The surface this binder covers is mostly helical, a shallow patch where greasy side chains sit among lysines and glutamates, with a loop along one edge. It belongs to a bacterial protein of the nuclear transport factor 2 family. The binder is a 63-residue minibinder built from two helices joined by a short loop.

Target sequence: MKKLLLLQLIALLFIACGKQPQQRYFAESAEIETLKSGIKAYETGDWDKWKSHFADTAKIFVNSTKPLTPEKRLEGLKAMTSAMSKYGFNHEKEYIEMVLDKEDETWVYYWATHKGTFASNNKELTIPVHLAVQFVNGKIAEEHIYFDGTEMNAEFAAIVAEKAKAEDTTEVSED
Starting binder sequence: SDSDDDASSLIDDVILILLILLYFLDQAEQNDGDDDDEERQQAIEDAEELVKAALDIARKLQQ

Folding the sequences together gives this model.
């Protein structure tokens, strides 16, 4: 009697353990390597390689609820990076993880600091960045980019103001 | 030091200003989430097109 009850209890434990939770957090994946490849392409200015990671219908959100196409995002990246002599992410303190969400959608989360040096004045900014990137069929379907742009906008505005002062001074000299 | 260097530096400054303007116009486009503001959205897109055309010309002068 007691041995039969113990065997029934053990059997119930095996039934309870038969449905293991799905693994939802991954330190390594093909999608993680794809995002790393895109970050490297950005850092080296290999824009064809950068764009190749995106689905044709991809949506990119930069501190915004309004999406850009990959082509439109690339215009902004080229404009920004062309004003810099050096730019990239700190790979020594980066964090990257793949997650399956509650609808089994594939996301890669990336945290790192971005460092950029303005070519015109050699000023350097260090900005914390988070990327949340959804993958479908090995391509980026959505990319969400979060950072505080206040200092970068202020520096670009200061560069324009300084160039305007130089032209103003030249104008006065000719009078 | 010579007049060619000065003219090249001025064109480089123009290119830089146009790149920064394009950066800010792109930001303005992203911050416009109201579909009812089509006139403003069209104006931003028109300005971006003009800035890109100006960049094309300035880059040709740089070469």
């Amino acid at each position: 009697m007691k041995k039969l009850l113990l065997l029934q209890l053990i059997a119930l434990l095996f039934i309870a353990c038969g449905k293991q939770p799905q693994q939802r957090y991954f330190a390594e994946s093909a999608e993680i390597e794809t995002l790393k490849s895109g970050i490297k392409a950005y850092e080296t200015g290999d824009w064809d390689k950068w764009k190749s990671h995106f689905a044709d219908t991809a949506k990119i959100f930069v501190n915004s609820t309004k999406p850009l196409t990959p082509e439109k995002r690339l215009e902004g990246l080229k404009a920004m990076t062309s004003a810099m002599s050096k730019y990239g992410f700190n790979h020594e303190k980066e964090y990257i993880e793949m997650v399956l969400d509650k609808e089994d959608e594939t996301w890669v989360y990336y945290w790192a600091t971005h460092k950029g040096t303005f070519a015109s004045n050699n000023k350097e900014l260090t900005i914390p960045v988070h990327l949340a990137v959804q993958f479908v069929n090995g391509k980026i379907a959505e990319e969400h980019i979060y950072f505080d742009g206040t200092e970068m906008n202020a520096e670009f505005a200061a560069i324009v103001a300084e160039k305007a002062k130089a032209e103003d001074t030249t104008e006065v000299s000719e009078d | 030091s010579d007049s060619d260097d000065d003219a090249s530096s001025l064109i480089d400054d123009v290119i830089l200003i146009l790149l920064i303007l394009l950066y800010f116009l792109d930001q303005a486009e992203q911050n416009d989430g109201d579909d009812d503001d089509e006139e403003r959205q069209q104006a931003i897109e028109d300005a971006e097109e003009l800035v890109k055309a100006a960049l094309d010309i300035a880059r040709k002068l740089q070469q």

The nonpolar part of the patch includes the target's Ala79, Ala83, Phe156, Ile159 and Val160. Around it lie the charged residues Lys72, Glu75, Lys163 and Glu167, and the edge loop runs through Ser64 and Lys66. The binder's first helix does most of the touching: Leu16, Leu19, Ile20, Tyr23 and Phe24 meet the nonpolar area, while Asp13 and Glu29 pair with lysines. The second helix adds Gln41, Glu48 and Lys52. Structures and outcomes alike are computed by a prediction model; nothing here has been tested in the lab.

Would you please tell me where the L16V + Y23D + D32T variant is predicted to stand relative to the current lead, here the starting design?

Result: Far behind it, by prediction, so the lead stays. In the lead, Leu16 on the first helix packs against the target's Ala83 and Ile159, and Tyr23 packs on Phe156 and hydrogen-bonds to Asn153. Asp32, in the loop, only grazes Lys66. The variant has no reliable predicted pose, so its new contacts can't be read. A likely contributor is Y23D, which puts a charge where an aromatic ring met Phe156.

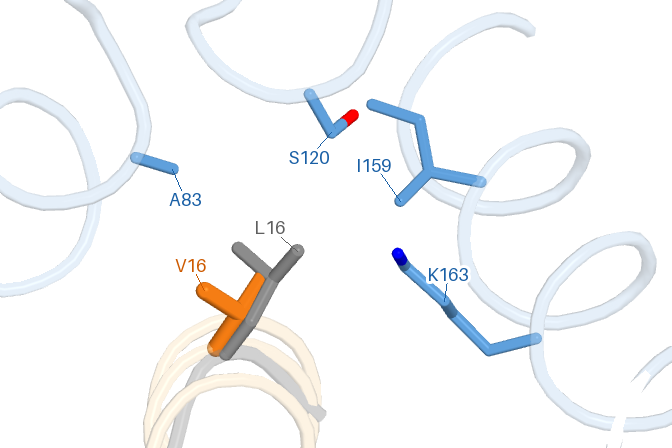
L16V laid onto the earlier design's pose, old side chain gray and new one orange, with the target's Ala83, Ser120, Ile159 and Lys163 in blue. The close-ups each come from a single predicted structure, whose polar contacts are dashed; the description keeps to bonds found in a majority of the models.

Real talk, is Y23W + Q27A + E29D + E48L bad news for predicted binding?

Result: Yes, the model expects binding to suffer, and the lead is kept. Trp23 actually touches more of the target than Tyr23 did, reaching Gly76, Met80 and Met152 while keeping Phe156 and the hydrogen bond to Asn153. The losses are elsewhere. Ala27 gives up Gln27's hydrogen bond to Asn153, Asp29 keeps the salt bridge to Lys72 but not the backbone hydrogen bond to Lys66, and Leu48 on the second helix loses its own salt bridge to Lys72. Those lost polar contacts probably outweigh the larger ring.

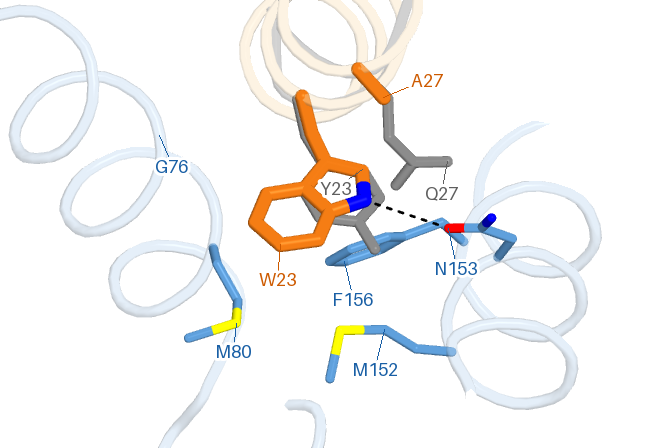
Y23W and Q27A beside the target's Gly76, Met80, Met152, Asn153 and Phe156.

How does I20H + Y23F alter the way the binder is predicted to recognise the target?

Result: Predicted recognition worsens sharply, and neither mutation is carried forward. Ile20 sits mid-helix against the target's Phe156, Ile159 and Val160, a thoroughly nonpolar pocket. Tyr23, one turn along, packs on Phe156 and hydrogen-bonds to Asn153. No dependable pose emerges for the variant. Histidine is more polar than isoleucine and phenylalanine lacks tyrosine's hydroxyl, so both changes plausibly hurt, but the pair can't be separated.

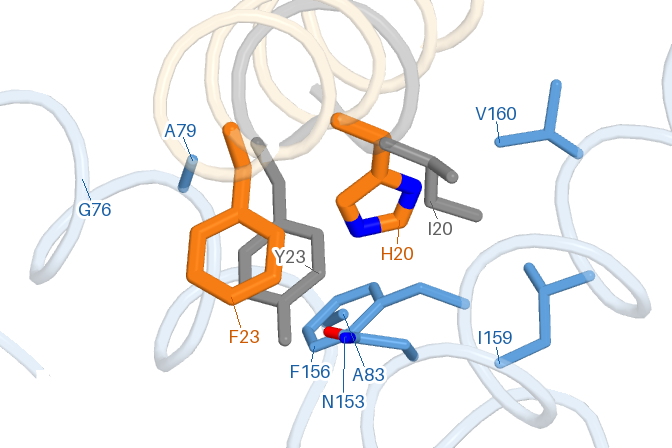
I20H and Y23F near the target's Gly76, Ala79, Ala83, Asn153, Phe156, Ile159 and Val160.

Would you be so kind as to tell me whether the I20L + L22F + Q30R variant is predicted to bind the target more tightly or more loosely than the current lead does?

Result: More loosely, according to the model, so the lead doesn't change. Ile20 fills the same nonpolar spot as before, Leu22 leans on the target's Ala79, and Gln30, near the end of the first helix, packs on Val62 and Leu68 while its backbone hydrogen-bonds to Ser64. The variant's pose is too uncertain to show what replaces these. One possible reason is that Arg30 brings a positive charge close to the target's Lys66.

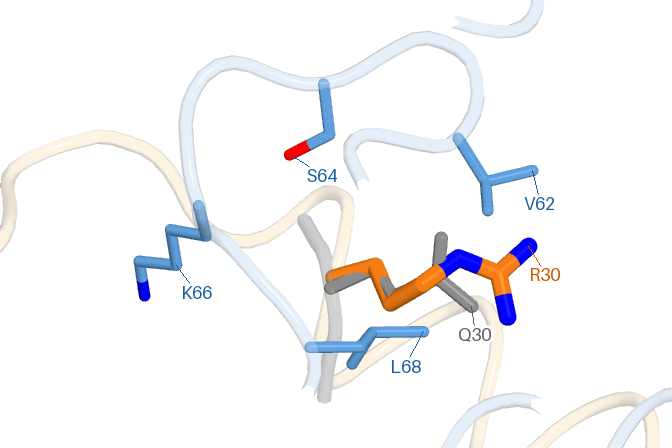
Q30R facing the target's Val62, Ser64, Lys66 and Leu68.

Does the binder bind the target better, by prediction, with I17M + Q30G?

Result: No, about the same, and the lead stays put. Ile17 on the first helix packs on the target's Lys163; Met17 keeps that contact and adds Val160. Gly30 drops the side-chain packing on Val62 and Leu68 but retains the backbone hydrogen bond to Ser64. A modest gain and a modest loss may simply cancel, though the variant also brings the binder's Asp13 and Asp26 close to the target's Glu167 and Glu75, like charges in both cases.

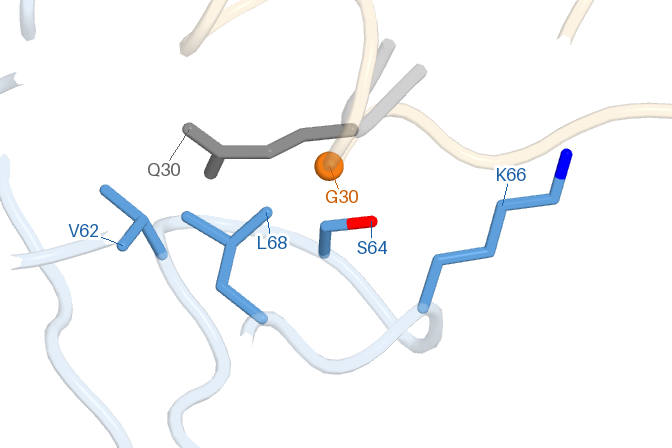
Q30G beside the target's Val62, Ser64, Lys66 and Leu68.

Where does the L19A + L21I + L61A variant stand relative to the current lead in predicted binding?

Result: Level with it, so the lead is unchanged. Leu19 on the first helix packs on the target's Ala79 and Ser82, and alanine there makes only slight contact with the same two residues. Leu21 and Leu61, one on each helix, have no steady contact with the target before or after. The level outcome suggests that Leu19's extra bulk contributes little to predicted binding.

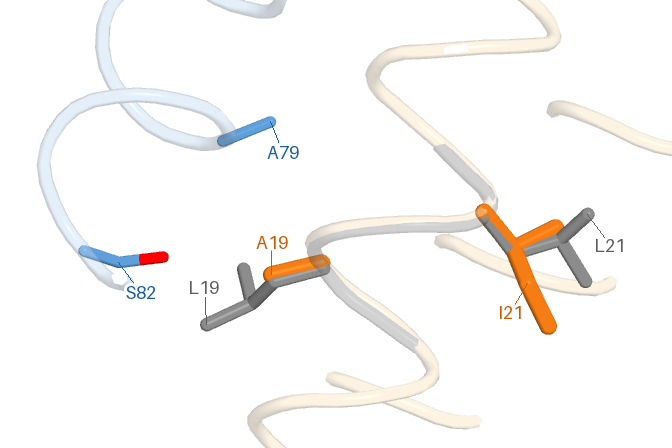
L19A and L21I near the target's Ala79 and Ser82.

Is L19I + D26S + K52D bad news for predicted binding?

Result: No, good news: predicted binding rises, and all three mutations enter the current lead. Ile19 keeps the packing on the target's Ala79 and Ser82. Position 26, late in the first helix, makes only faint contact either way. On the second helix, Lys52 had a salt bridge to Glu75 but also sat near Lys72, a like charge; Asp52 has no steady contact. Elsewhere, Leu10 now packs on Glu167 and Glu29 on Lys72. The contacts don't clearly explain the gain, since a salt bridge was lost along the way.

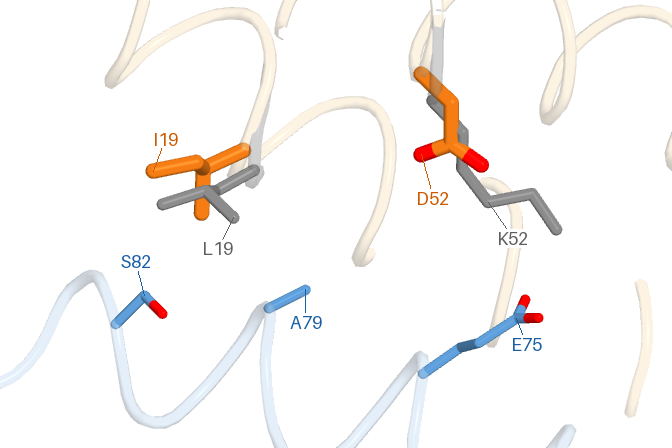
L19I and K52D beside the target's Glu75, Ala79 and Ser82.

How does L10V + I19M + L22A + Q30L alter the predicted recognition of the target?

Result: It worsens by a wide margin, and the lead holds. Val10, near the start of the first helix, loses most of Leu10's packing on the target's Glu167, and Ala22 loses most of Leu22's packing on Ala79. Met19 matches the old contacts, while Leu30 keeps its backbone hydrogen bond to Ser64 and gains packing there. Leu16 also lets go of Ile159. Reduced nonpolar contact is a reasonable suspect, though four mutations arrived together.

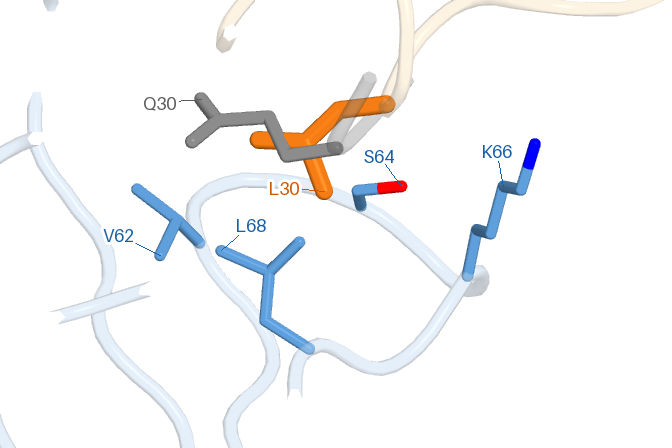
Q30L against the target's Val62, Ser64, Lys66 and Leu68.

Is the L10T + S26V + N31Q + D32P variant predicted to bind more tightly or more loosely than the current lead?

Result: More tightly, the model says, and all four mutations join the lead. Thr10 still packs on the target's Glu167 and adds a hydrogen bond to it. Val26 packs on Lys72, Glu75 and Gly76, which Ser26 hardly met. In the loop, Gln31 and Pro32 make only light contact. Asp37, at the second helix, gains a salt bridge to Lys66. The new polar and nonpolar contacts together fit the better prediction, without showing which mutation matters most.

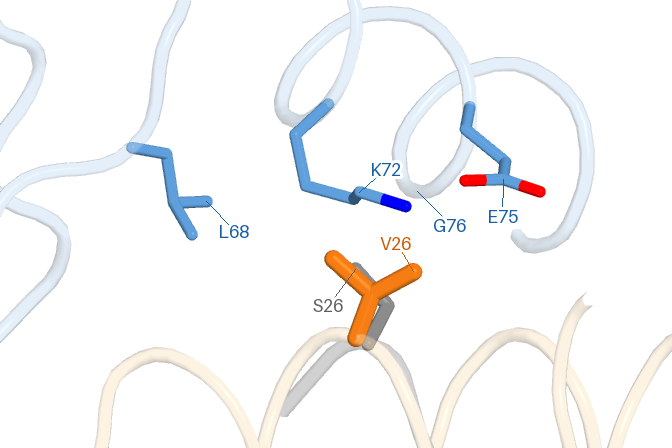
S26V near the target's Leu68, Lys72, Glu75 and Gly76.

Does the binder bind the target better, by prediction, with D13T + E29L?

Result: No, far worse, and the lead is retained. Asp13 and Glu29 sit towards opposite ends of the binding stretch of the first helix, forming salt bridges to the target's Lys163 and Lys72 respectively. Neither threonine nor leucine carries a charge, so both pairings become impossible, the likeliest reason for the drop. The variant's pose is too unsure to reveal more, or to say which loss costs more.

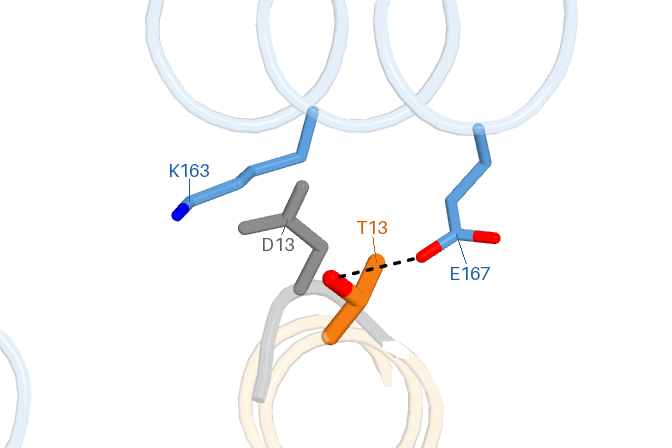
D13T beside the target's Lys163 and Glu167.

Where would you place the L16M + I19F + E29G + Q31K variant against the current lead in predicted binding?

Result: Behind it, so nothing is carried forward. Met16 keeps its packing on the target's Ala83 and Lys163 but loses Ile159, while Phe19 holds on to Ala79 and Ser82. Gly29 has no side chain to pair with Lys72, and that salt bridge disappears. Lys31 offers a positive charge to Lys66, another positive one, and Asp37's salt bridge to Lys66 is gone too. Weakened charge pairing is a fair inference for the decline.

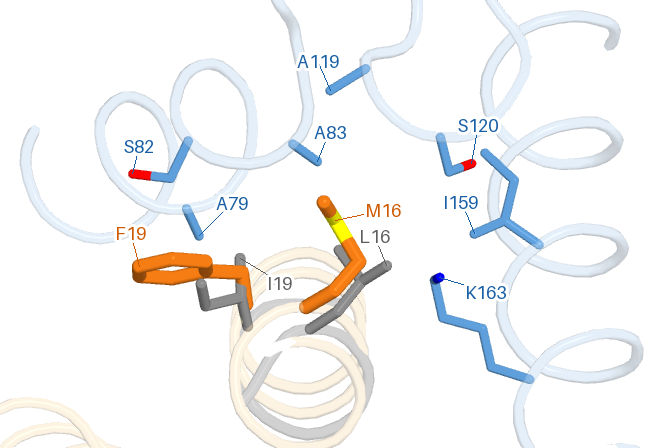
L16M and I19F among the target's Ala79, Ser82, Ala83, Ala119, Ser120, Ile159 and Lys163.

So, is Q30A + D52L bad news for predicted binding?

Result: No, the news is good: predicted binding improves, and both mutations pass into the lead. Ala30 gives up Gln30's side-chain hydrogen bond to the backbone of the target's Val62 and the packing there, yet keeps its own backbone hydrogen bond to Ser64 and its packing on Leu68. On the second helix, Asp52 sat near Glu75, negative beside negative; Leu52 only brushes it. Removing that repulsion may help, though the pair isn't separated.

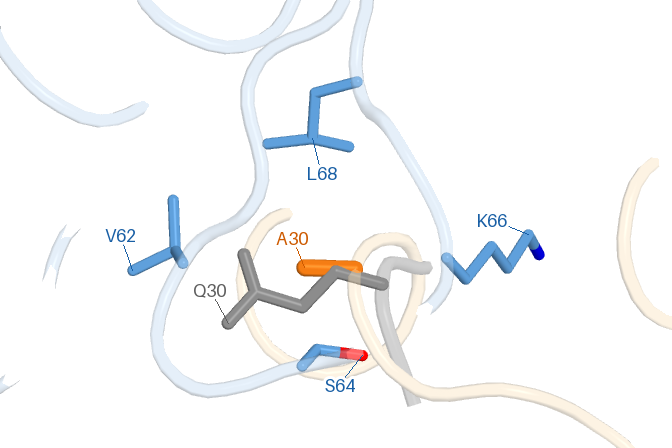
Q30A facing the target's Val62, Ser64, Lys66 and Leu68.

How does L22F + F24Y + A30V + E48V change the way the binder is predicted to recognise the target?

Result: Predicted recognition becomes much worse, and the lead stands. Phe22 trades the target's Ala79 for Gly76, and Tyr24 still packs on Phe156 while hydrogen-bonding to the backbone of Asn153. Val30 packs more widely but loses the backbone hydrogen bond to Ser64. Val48 cannot form Glu48's salt bridge to Lys72, and Thr10 loses touch with Glu167. Lost polar contacts probably matter, but no single mutation can be blamed.

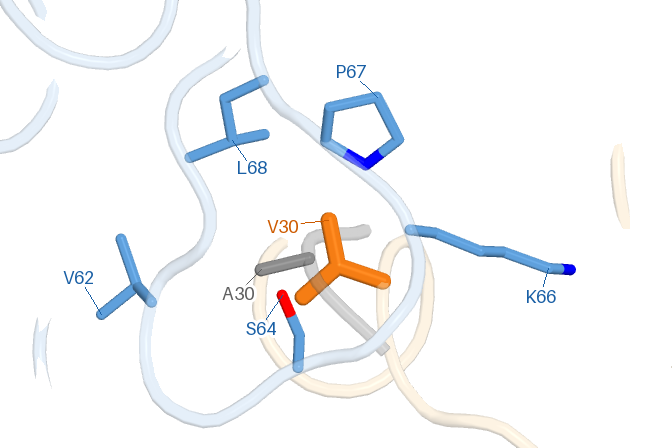
A30V beside the target's Val62, Ser64, Lys66, Pro67 and Leu68.

Is the F24A + Q31A variant predicted to hold the target more tightly or more loosely than the current lead?

Result: More loosely, unfortunately, so the lead remains. Phe24 on the first helix packs on the target's Asn153 and Phe156; Ala24 has no steady contact. Tyr23 next door also loses its hydrogen bond to Asn153. In the loop, Gln31 made only light contact, and Ala31 makes a little less. Losing the aromatic ring beside Phe156 is the likelier cause.

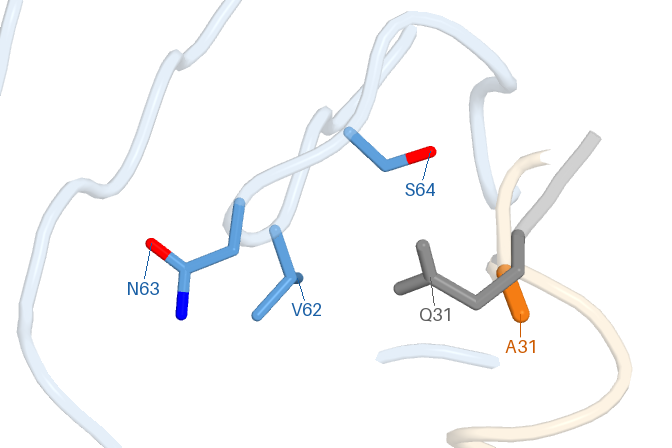
Q31A near the target's Val62, Asn63 and Ser64.

Does the binder bind the target better, by prediction, with D5E + Q41D?

Result: No, about the same, and the lead is unaltered. Residue 5, early in the first helix, has no steady contact in either form. On the second helix, Gln41's hydrogen bond to the target's Lys66 becomes a salt bridge from Asp41. Pro32 loses its packing on Lys66, which may offset any benefit of the added charge.

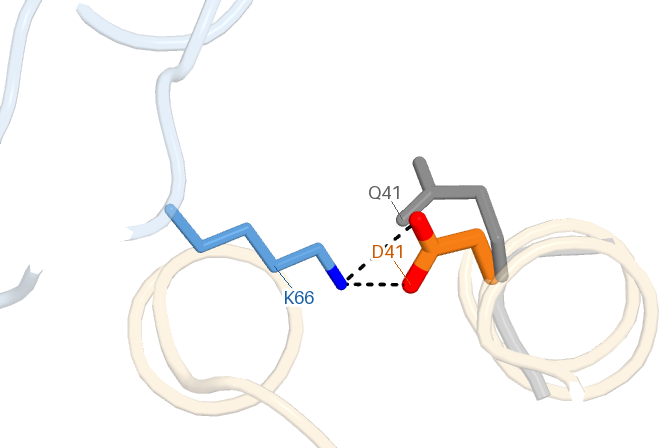
Q41D facing the target's Lys66.

Where does the D2P + Q41D variant stand relative to the current lead in predicted binding?

Result: Level with it, so neither mutation is kept. Residue 2, in the loose start of the chain, doesn't steadily touch the target as aspartate or proline. Asp41 again swaps a hydrogen bond to the target's Lys66 for a salt bridge, while Glu29 loses its packing on Leu68. The level result suggests that either polar contact serves Lys66 about equally well.

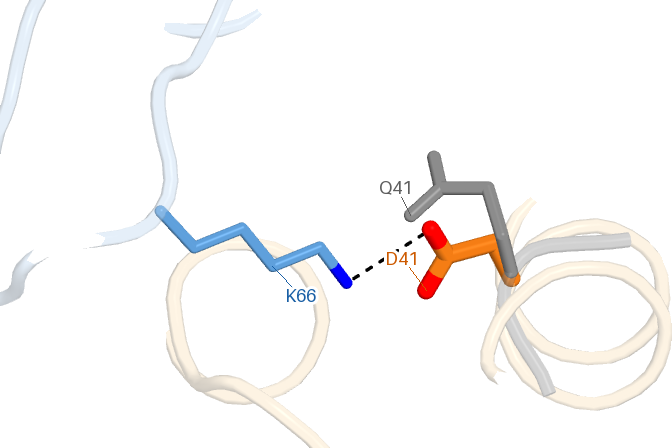
Q41D beside the target's Lys66, here in the variant that also carries D2P.

The best design overall is therefore the lead that took in Q30A + D52L, predicted to bind far better than the starting design. Relative to that start, it carries L10T, L19I, D26V, Q30A, N31Q, D32P and K52L.

Final binder sequence: SDSDDDASSTIDDVILILIILLYFLVQAEAQPGDDDDEERQQAIEDAEELVLAALDIARKLQQ

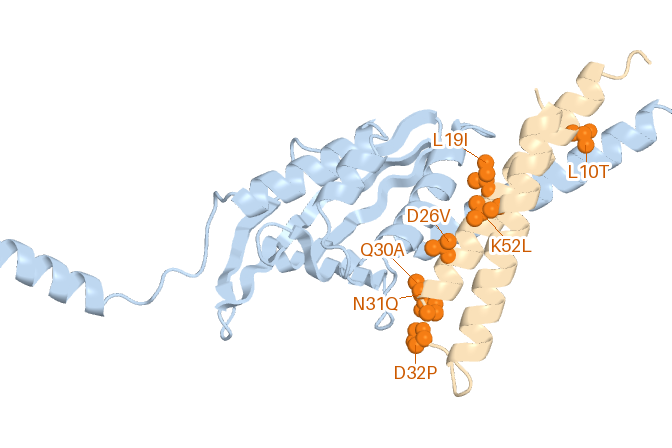
The whole final complex, target in pale blue and binder in pale orange, with the side chains that differ from the start shown as orange spheres.

What does this target want from a binder? The predictions favor a first helix with a nonpolar, partly aromatic face. Positions 16 and 20 meet Ala83, Phe156, Ile159 and Val160; leucine and isoleucine remain the best choices seen there, and every variant that replaced them fell behind, though always with other mutations present. Tyrosine at 23 and phenylalanine at 24 suit Phe156 and Asn153, and Gln27 adds a hydrogen bond to Asn153. Position 19 is more forgiving, since alanine was level and isoleucine arrived with a gain.

Around that face, the lysines call for acids: Asp13 for Lys163, and Glu29 and Glu48 for Lys72. Every variant that altered one of these was predicted to be worse, again in combination. Lys66 accepts either glutamine or aspartate at 41. Near Glu75, valine at 26 and leucine at 52 both came with gains, so uncharged side chains look sensible there. Threonine at 10 offers Glu167 a hydrogen bond.

Position 30 needs its backbone hydrogen bond to Ser64 more than a large side chain: alanine came with a gain and glycine was level, while arginine, leucine and valine all appeared in weaker variants. What to avoid, then, is a charge or extra polarity in the nonpolar pocket, the loss of an acid that faces a lysine, and bulk at position 30.